The target is a transcriptional regulator of the ArsR family, and the binder is a nanobody. The site is a mostly helical surface that includes a short connecting loop.

Target sequence: MTDKLSSAEPNEGSTAQRGCCAGVDHSLSDRDLEVDVETLAAVGSETRYGALRLVAASEGGTCGCELEPALGVSQGAVSQALSRLYDAGLLTRRKEGRWRYYDATGRAERLLALLDETRSAGETGSADERRSTDEIEAGSQS

Starting nanobody: QVQLQESGGGLVQAGGSLRLSCAASGSLSSYYAMGWYRQAPGKQREFVAISYGKWKLYAGSVKGRFTISRDNAKNTVYLQMNSLEPEDTAVYYCNVYKGGKKYWGQGTQVTVSA

In silico complex, binder last:
């Protein structure tokens, strides 16, 4: 192998060369990209995110029957949300009798902690203060 | 980091009511859950209720009898306990969930006599 050129693969322009020869960071494999996108997509709805937050905040496991009234959605929507979060590696589950209980994984807890630790200087979630700030900025447009 | 102080426990007859309070202080972020667990003698600690933003979660055994509420300005959570039964006798623990961590109070005794 000649050191200077041998790692190139023939394909469309620079795609094959980005990973190998240019000193570009190759930290994301195709699998890592797929897993990360799945993880983020799984929490990208209010119902799924709320389910994850409530399960993570609980001790000893949570069943779907407890989540349905808390989230104000149907049993089917809760079941789908929990299944989606489980498939994304954000929940574990166990069956005791006829009931299925969910717990947050370590990955989920770290993701939620990241969000908590990186929130902007908003105090305890005052939606009115955020709206007032946005309203002032929007009001200056016209 | 987070300190929790429960109050409002005591002795009450079956059918009665109590209101528990728990004030949180210390290093609190802007988004956290507060809740209640209980432990009867010789039993595992069990979930009672959680208040988390707009969400409230209740154990089936207390649904309809207990109401969790919260004053975010005071970092205080309340548990209104109605229609108390002897089976509700336990030490009630306040809990805060913040940043992936759970913080616990020392507990307040609730005793319901027949």
């Amino acid at each position: 192998m000649t050191d200077k050129l041998s790692s190139a693969e023939p394909n469309e322009g620079s795609t094959a060369q980005r990973g190998c020869c240019a000193g570009v960071d190759h930290s994301l494999s195709d699998r890592d990209l797929e897993v990360d996108v799945e993880t983020l997509a799984a929490v990208g709805s209010e119902t799924r995110y709320g389910a994850l937050r409530l399960v993570a905040a609980s001790e000893g496991g949570t069943c779907g029957c407890e989540l349905e009234p808390a989230l104000g959605v149907s049993q089917g929507a809760v079941s789908q949300a929990l299944s989606r979060l489980y498939d994304a590696g954000l929940l574990t589950r166990r069956k005791e009798g006829r009931w299925r209980y969910y717990d947050a994984t370590g990955r989920a807890e770290r993701l939620l902690a990241l969000l908590d630790e990186t929130r902007s200087a908003g105090e305890t979630g005052s939606a009115d203060e955020r709206r007032s700030t946005d309203e002032i900025e929007a009001g200056s447009q016209s | 980091q987070v300190q929790l102080q429960e109050s409002g426990g005591g002795l009450v007859q079956a059918g009665g009511s109590l209101r528990l309070s728990c004030a949180a202080s210390g290093s609190l972020s802007s988004y956290y859950a507060m809740g209640w667990y209980r432990q009867a003698p010789g039993k595992q600690r069990e979930f009672v209720a959680i208040s988390y933003g707009k969400w409230k979660l209740y154990a089936g055994s207390v649904k309809g009898r207990f109401t969790i509420s919260r004053d975010n300005a005071k970092n205080t959570v309340y548990l209104q306990m109605n229609s108390l039964e002897p089976e509700d006798t336990a030490v009630y623990y306040c809990n805060v969930y913040k940043g992936g961590k759970k913080y616990w109070g020392q507990g307040t005794q609730v005793t319901v006599s027949a």

All structures and outcomes here are computed, and none has been confirmed by experiment. Numbering runs sequentially along each chain and follows no antibody scheme.

At the start, the nanobody's CDR2 loop lies against the target helices spanning Glu46 to Ala57 and Glu66 to Leu71, while CDR3 and framework residues gather around target Glu59. Each mutant is built on the current lead, the best design so far, and compared with it.

What happens on changing Tyr97 to Phe in the binder's CDR3?

Prediction: The substitution is predicted to be deleterious. Tyr97 rests against target Ala56 and Ala57, whereas Phe keeps no steady contact and the nanobody shifts. Only a hydroxyl is removed, so that group may help position the ring.

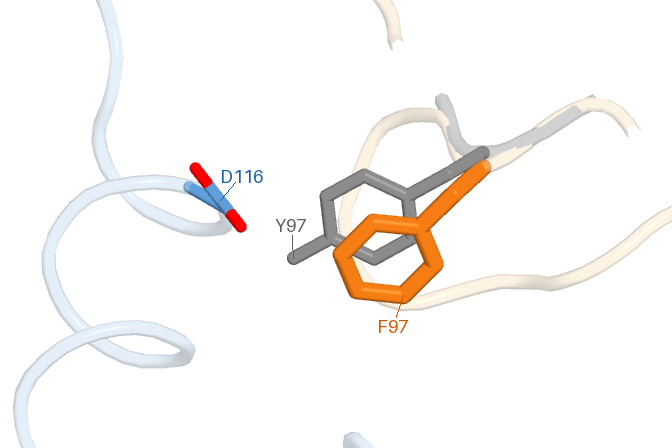
Tyr97 to Phe with target Asp116, showing the old side chain in gray, the new one in orange and the target in blue. Only one of the repeated predictions is pictured each time, with dashes for its possible hydrogen bonds; only those that persist from model to model count as bonds in the text.

How does Lys102 to Arg, also in CDR3, fare?

Prediction: Predicted affinity increases, and this mutant becomes the current lead. Lys forms a salt bridge with target Glu59 and a hydrogen bond to the Ser58 backbone. Arg instead lies against Glu59 and bonds to the backbone of Ala56 and Ala57, while in the adjusted pose binder Arg45 takes up a salt bridge with Glu59. With several hydrogen bond donors, the guanidinium group probably suits the exposed carbonyls at this helix end.

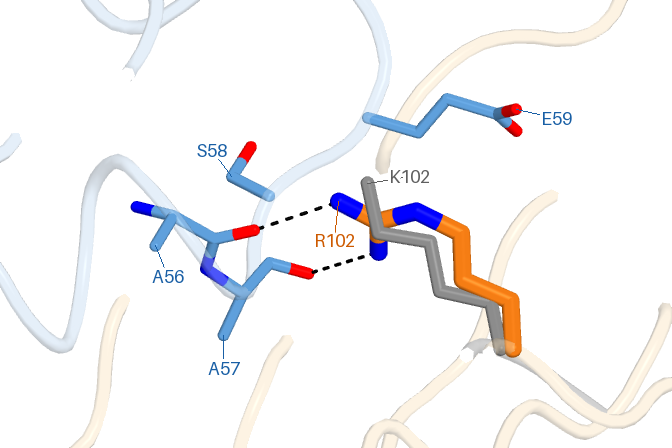
Lys102 to Arg with target Ala56, Ala57, Ser58 and Glu59.

What follows from Ser30 to Asn in CDR1?

Prediction: It is predicted to be neutral and is not kept. The pose moves, but neither side chain engages the target consistently.

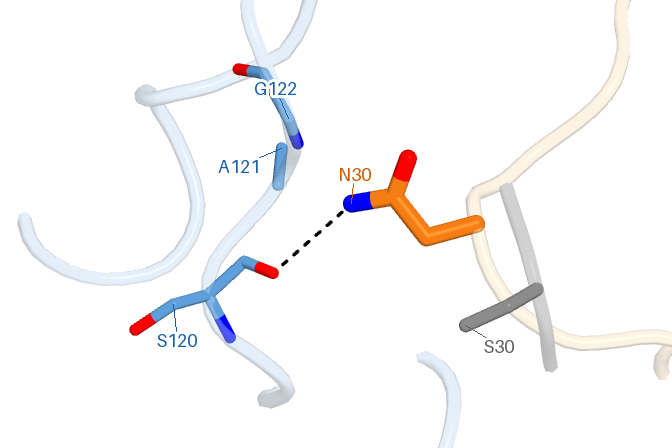
Ser30 to Asn with target Ser120, Ala121 and Gly122.

What about Lys101 to Thr in CDR3?

Prediction: Predicted affinity is essentially unchanged, and the current lead stays. Neither residue holds a lasting target contact, which may be why removing the charge matters little despite a shift in pose.

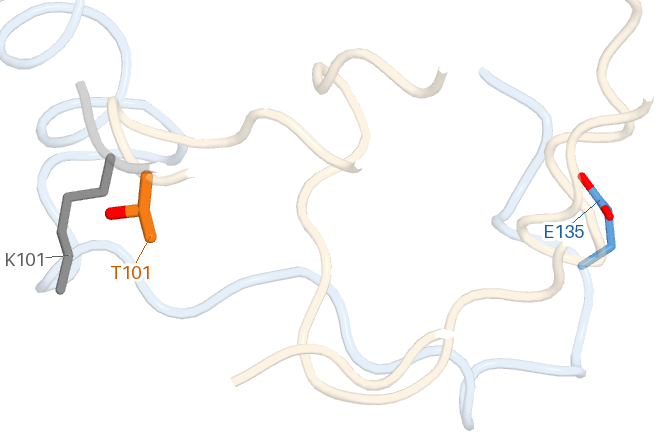
Lys101 to Thr with target Glu135.

What does Arg102 to Leu do in CDR3?

Prediction: It is predicted to impair binding severely. Arg bonds to the backbone of target Ala56 and Ala57, but with Leu the nanobody cannot be placed reliably. A hydrocarbon side chain cannot donate those hydrogen bonds, a likely reason for the loss.

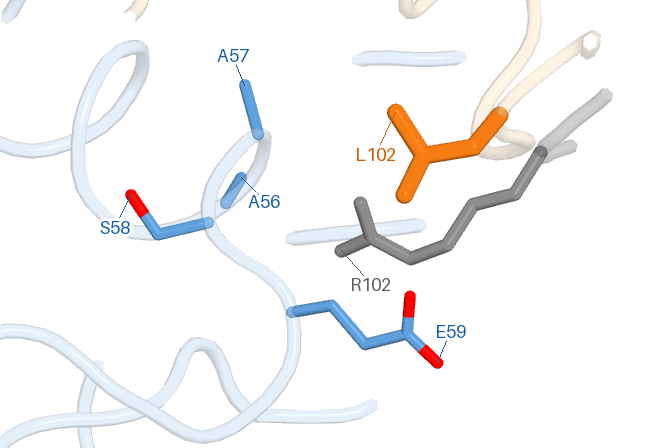
Arg102 to Leu with target Ala56, Ala57, Ser58 and Glu59.

How does a mutant combining Tyr31 to Gln, Tyr52 to Phe and Gly100 to Arg, one in each CDR, compare?

Prediction: It outperforms the current lead in silico, and all three substitutions carry forward. Tyr31 leans on target Arg119, whereas Gln only grazes that residue and Asp116. Phe52 stays against target Arg53 but gives up the tyrosine's hydrogen bond to it and the contacts with Leu54 and Ala57. Arg100 reaches target Glu109, Arg110 and Ala113, where Gly had no steady contact, although this brings it near the like charge of Arg110. The added surface may outweigh the losses, but the pose also shifts and no single substitution can be credited.

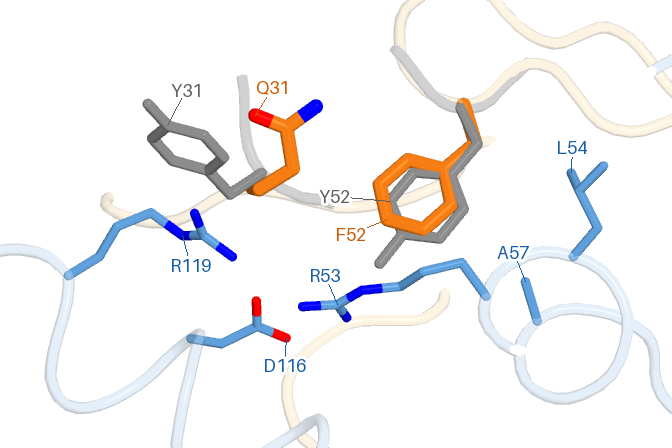
Tyr52 to Phe and Tyr31 to Gln with target Arg53, Leu54, Ala57, Asp116 and Arg119.

What is the effect of Ala33 to Thr in CDR1?

Prediction: This mutant is expected to be a weaker binder. Ala33 just brushes target Ala57, while Thr presses against it, and binder Trp55 loses contact with target Arg53. The branched side chain may crowd an already close fit.

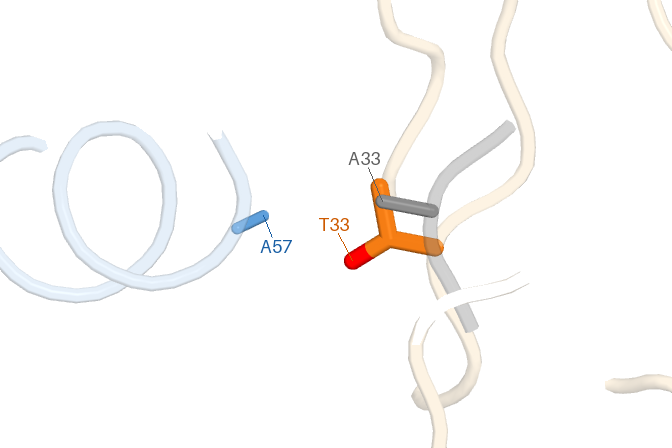
Ala33 to Thr with target Ala57.

How does Arg102 to Leu behave now that CDR3 also carries Arg100?

Prediction: Predicted affinity again decreases sharply. The bonds from Arg102 to the target backbone are no longer possible, and no dependable pose emerges. The nearby Arg100 apparently cannot compensate.

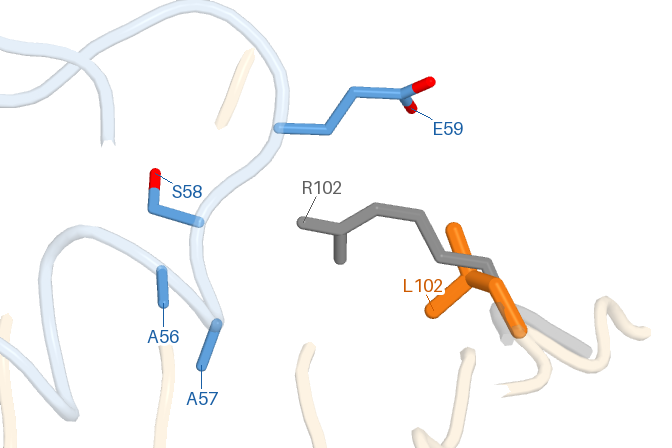
Arg102 to Leu, overlaid on the earlier pose, with target Ala56 through Glu59.

What comes of Leu57 to Ala in CDR2, together with Arg100 to Ser and Arg102 to Lys in CDR3?

Prediction: The combination is predicted to be strongly deleterious. Binder Leu57 nestles among target Leu54, Glu66, Leu67 and Ala70, whereas Ala scarcely reaches Glu66 and Ala70. Ser100 trades the arginine's packing for a hydrogen bond to the target Glu109 backbone. Lys102 returns to its earlier bonds with target Ser58 and Glu59, and binder Arg45 loses its salt bridge as the pose changes. Reversing the earlier gain at position 102 plausibly contributes, but the effects cannot be separated.

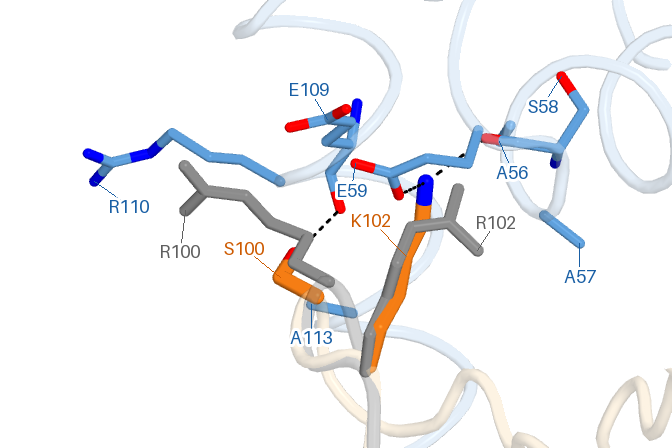
Arg102 to Lys and Arg100 to Ser with target Ala56 through Glu59, Glu109, Arg110 and Ala113.

And what of Phe52 to Leu and Leu57 to Ile in CDR2, with Arg100 to Gln in CDR3?

Prediction: This mutant underperforms by a wide margin in silico. Leu52 keeps target Arg53 and adds Leu54, but Ile57 retains only Glu66 and Leu67, and Gln100 only Ala113. The pose moves as well. Thinner packing at binder positions 57 and 100 could be responsible, though neither substitution is tested alone.

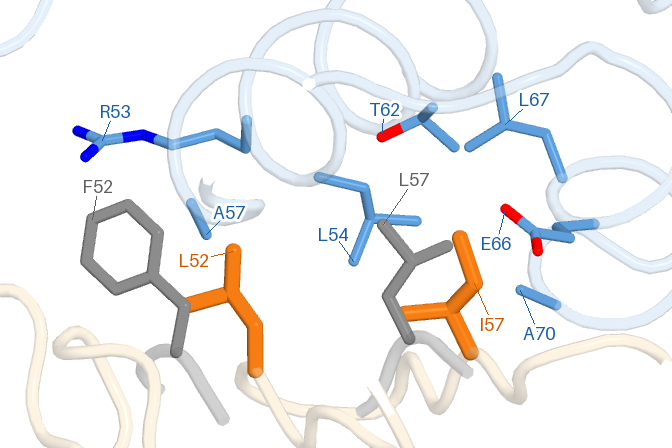
Leu57 to Ile and Phe52 to Leu with target Arg53, Leu54, Glu66, Leu67 and Ala70.

What happens with the adjacent CDR2 substitutions Leu57 to Tyr, Tyr58 to Phe and Ala59 to Leu?

Prediction: A much weaker binder is expected. In the current lead, Leu57 fits between two target helices, while Tyr58 and Ala59 only skim target Glu66. The mutant has no trustworthy pose, so its contacts cannot explain the result, and excess bulk is only a possibility.

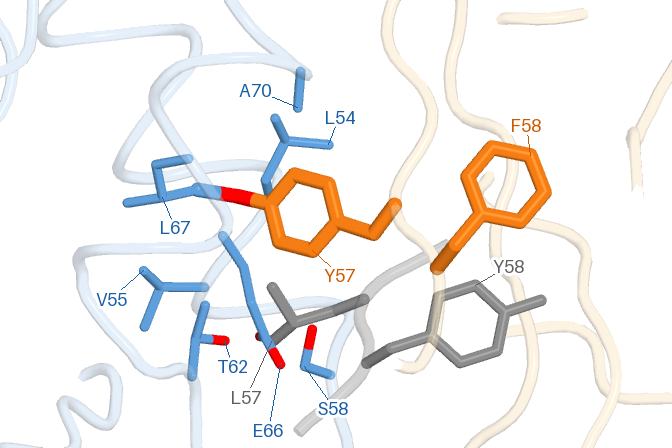
Leu57 to Tyr and Tyr58 to Phe with target Leu54, Thr62, Glu66, Leu67 and Ala70.

How does Leu57 to Met in CDR2 fare?

Prediction: It is predicted to improve binding and joins the current lead. Met preserves the contacts with target Leu54, Glu66, Leu67 and Ala70 and extends to Thr62, although binder Ile50 loses touch with target Ser58. A longer, unbranched, flexible side chain seems to follow this largely nonpolar groove more closely.

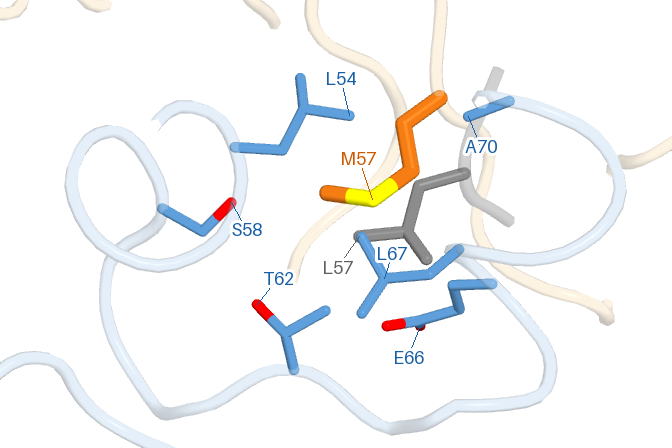
Leu57 to Met with target Leu54, Ser58, Thr62, Glu66, Leu67 and Ala70.

What does Trp55 to Tyr do in the same loop?

Prediction: Predicted affinity decreases. Trp spans target Tyr49, Gly50, Arg53, Leu54 and Leu71, while Tyr, in a shifted pose, loses Tyr49 and Arg53. Having no side chain, Gly50 leaves a hollow on the helix that the broad indole probably covers better.

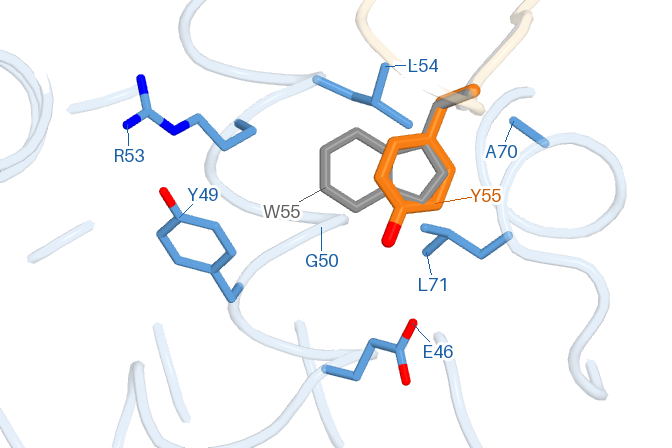
Trp55 to Tyr with target Tyr49, Gly50, Arg53, Leu54 and Leu71.

What about the neighboring CDR2 substitution, Lys54 to His?

Prediction: It is predicted to be highly deleterious. A salt bridge with target Glu46 gives way to a hydrogen bond, and the nanobody shifts. His is shorter and mostly uncharged at neutral pH, which suggests that charge, reach or both matter here.

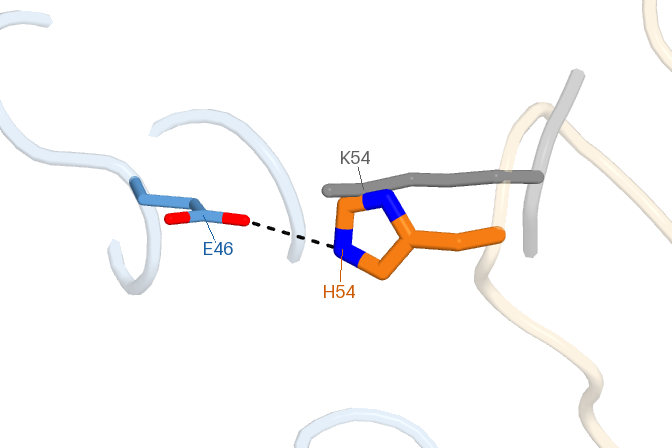
Lys54 to His with target Glu46.

How does Phe52 to Ile in CDR2 compare?

Prediction: It performs about equally in silico, so Phe stays. Ile maintains the contact with target Arg53 and adds Leu54. Elsewhere, binder Lys54 settles against target Glu46 and binder Tyr97 bonds to target Glu109, without a net gain. An aromatic ring appears dispensable at this position.

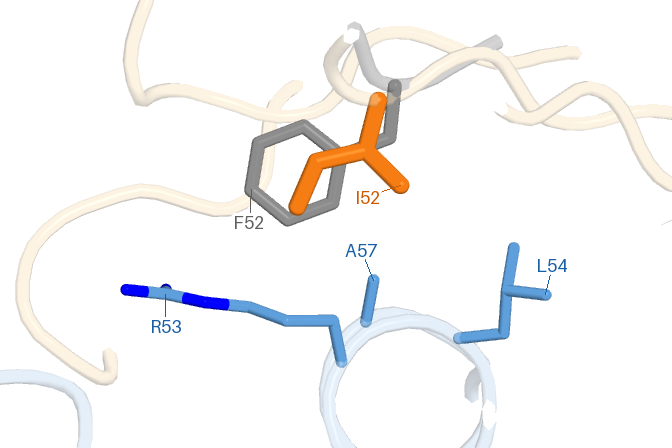
Phe52 to Ile with target Arg53, Leu54 and Ala57.

What results from Ile50 to Tyr in CDR2?

Prediction: The substitution is predicted to impair binding. Both residues sit against target Ala57, Tyr adds a hydrogen bond to its backbone, and binder Phe52 gains contact with target Leu54. These contacts do not account for the decline.

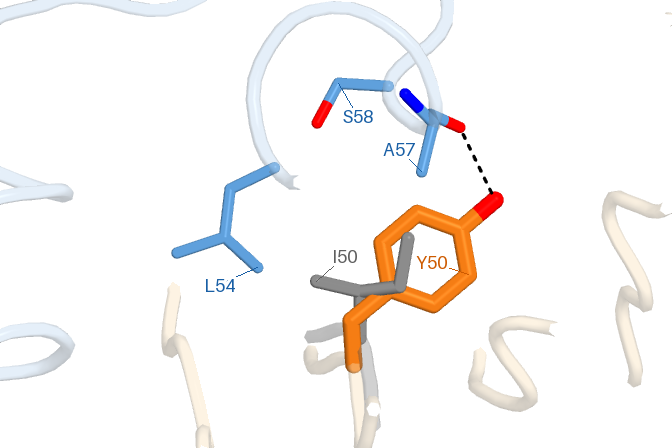
Ile50 to Tyr with target Leu54, Ala57 and Ser58.

The best design overall carries Tyr31 to Gln, Tyr52 to Phe, Leu57 to Met, Gly100 to Arg and Lys102 to Arg. Its interface is modelled with confidence, and it is expected to be a far stronger binder than the starting nanobody.

Final sequence: QVQLQESGGGLVQAGGSLRLSCAASGSLSSQYAMGWYRQAPGKQREFVAISFGKWKMYAGSVKGRFTISRDNAKNTVYLQMNSLEPEDTAVYYCNVYKGRKRYWGQGTQVTVSA

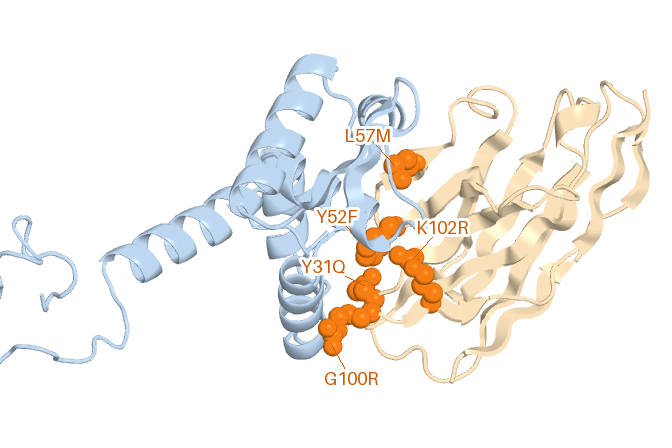
The final complex, with the target in pale blue, the binder in pale orange and the side chains that differ from the start as orange spheres.

Against this target, the predictions favor a nonpolar center flanked by long, positively charged side chains. In the center, binder Trp55 supplies a broad ring over target Gly50, and Met57 supplies a flexible chain among target Leu54, Thr62 and Leu67. On one flank, binder Lys54 pairs with target Glu46. On the other, binder Arg102 bonds to the backbone of target Ala56, Ala57 and Ser58, while framework Tyr37, Arg45 and Trp104 surround target Glu59.

They also favor keeping binder Tyr97, Ile50 and a small Ala33 around target Ala57. Binder Arg100 extends the interface to another helix, though its benefit is seen only alongside Gln31 and Phe52. Position 52 accepts Phe or Ile, and positions 30 and 101 tolerate the substitutions tried. The changes to avoid are Leu at 102, His at 54, a smaller ring at 55, loss of the hydroxyl at 97, and extra bulk at 33 or 50, even where it adds a contact.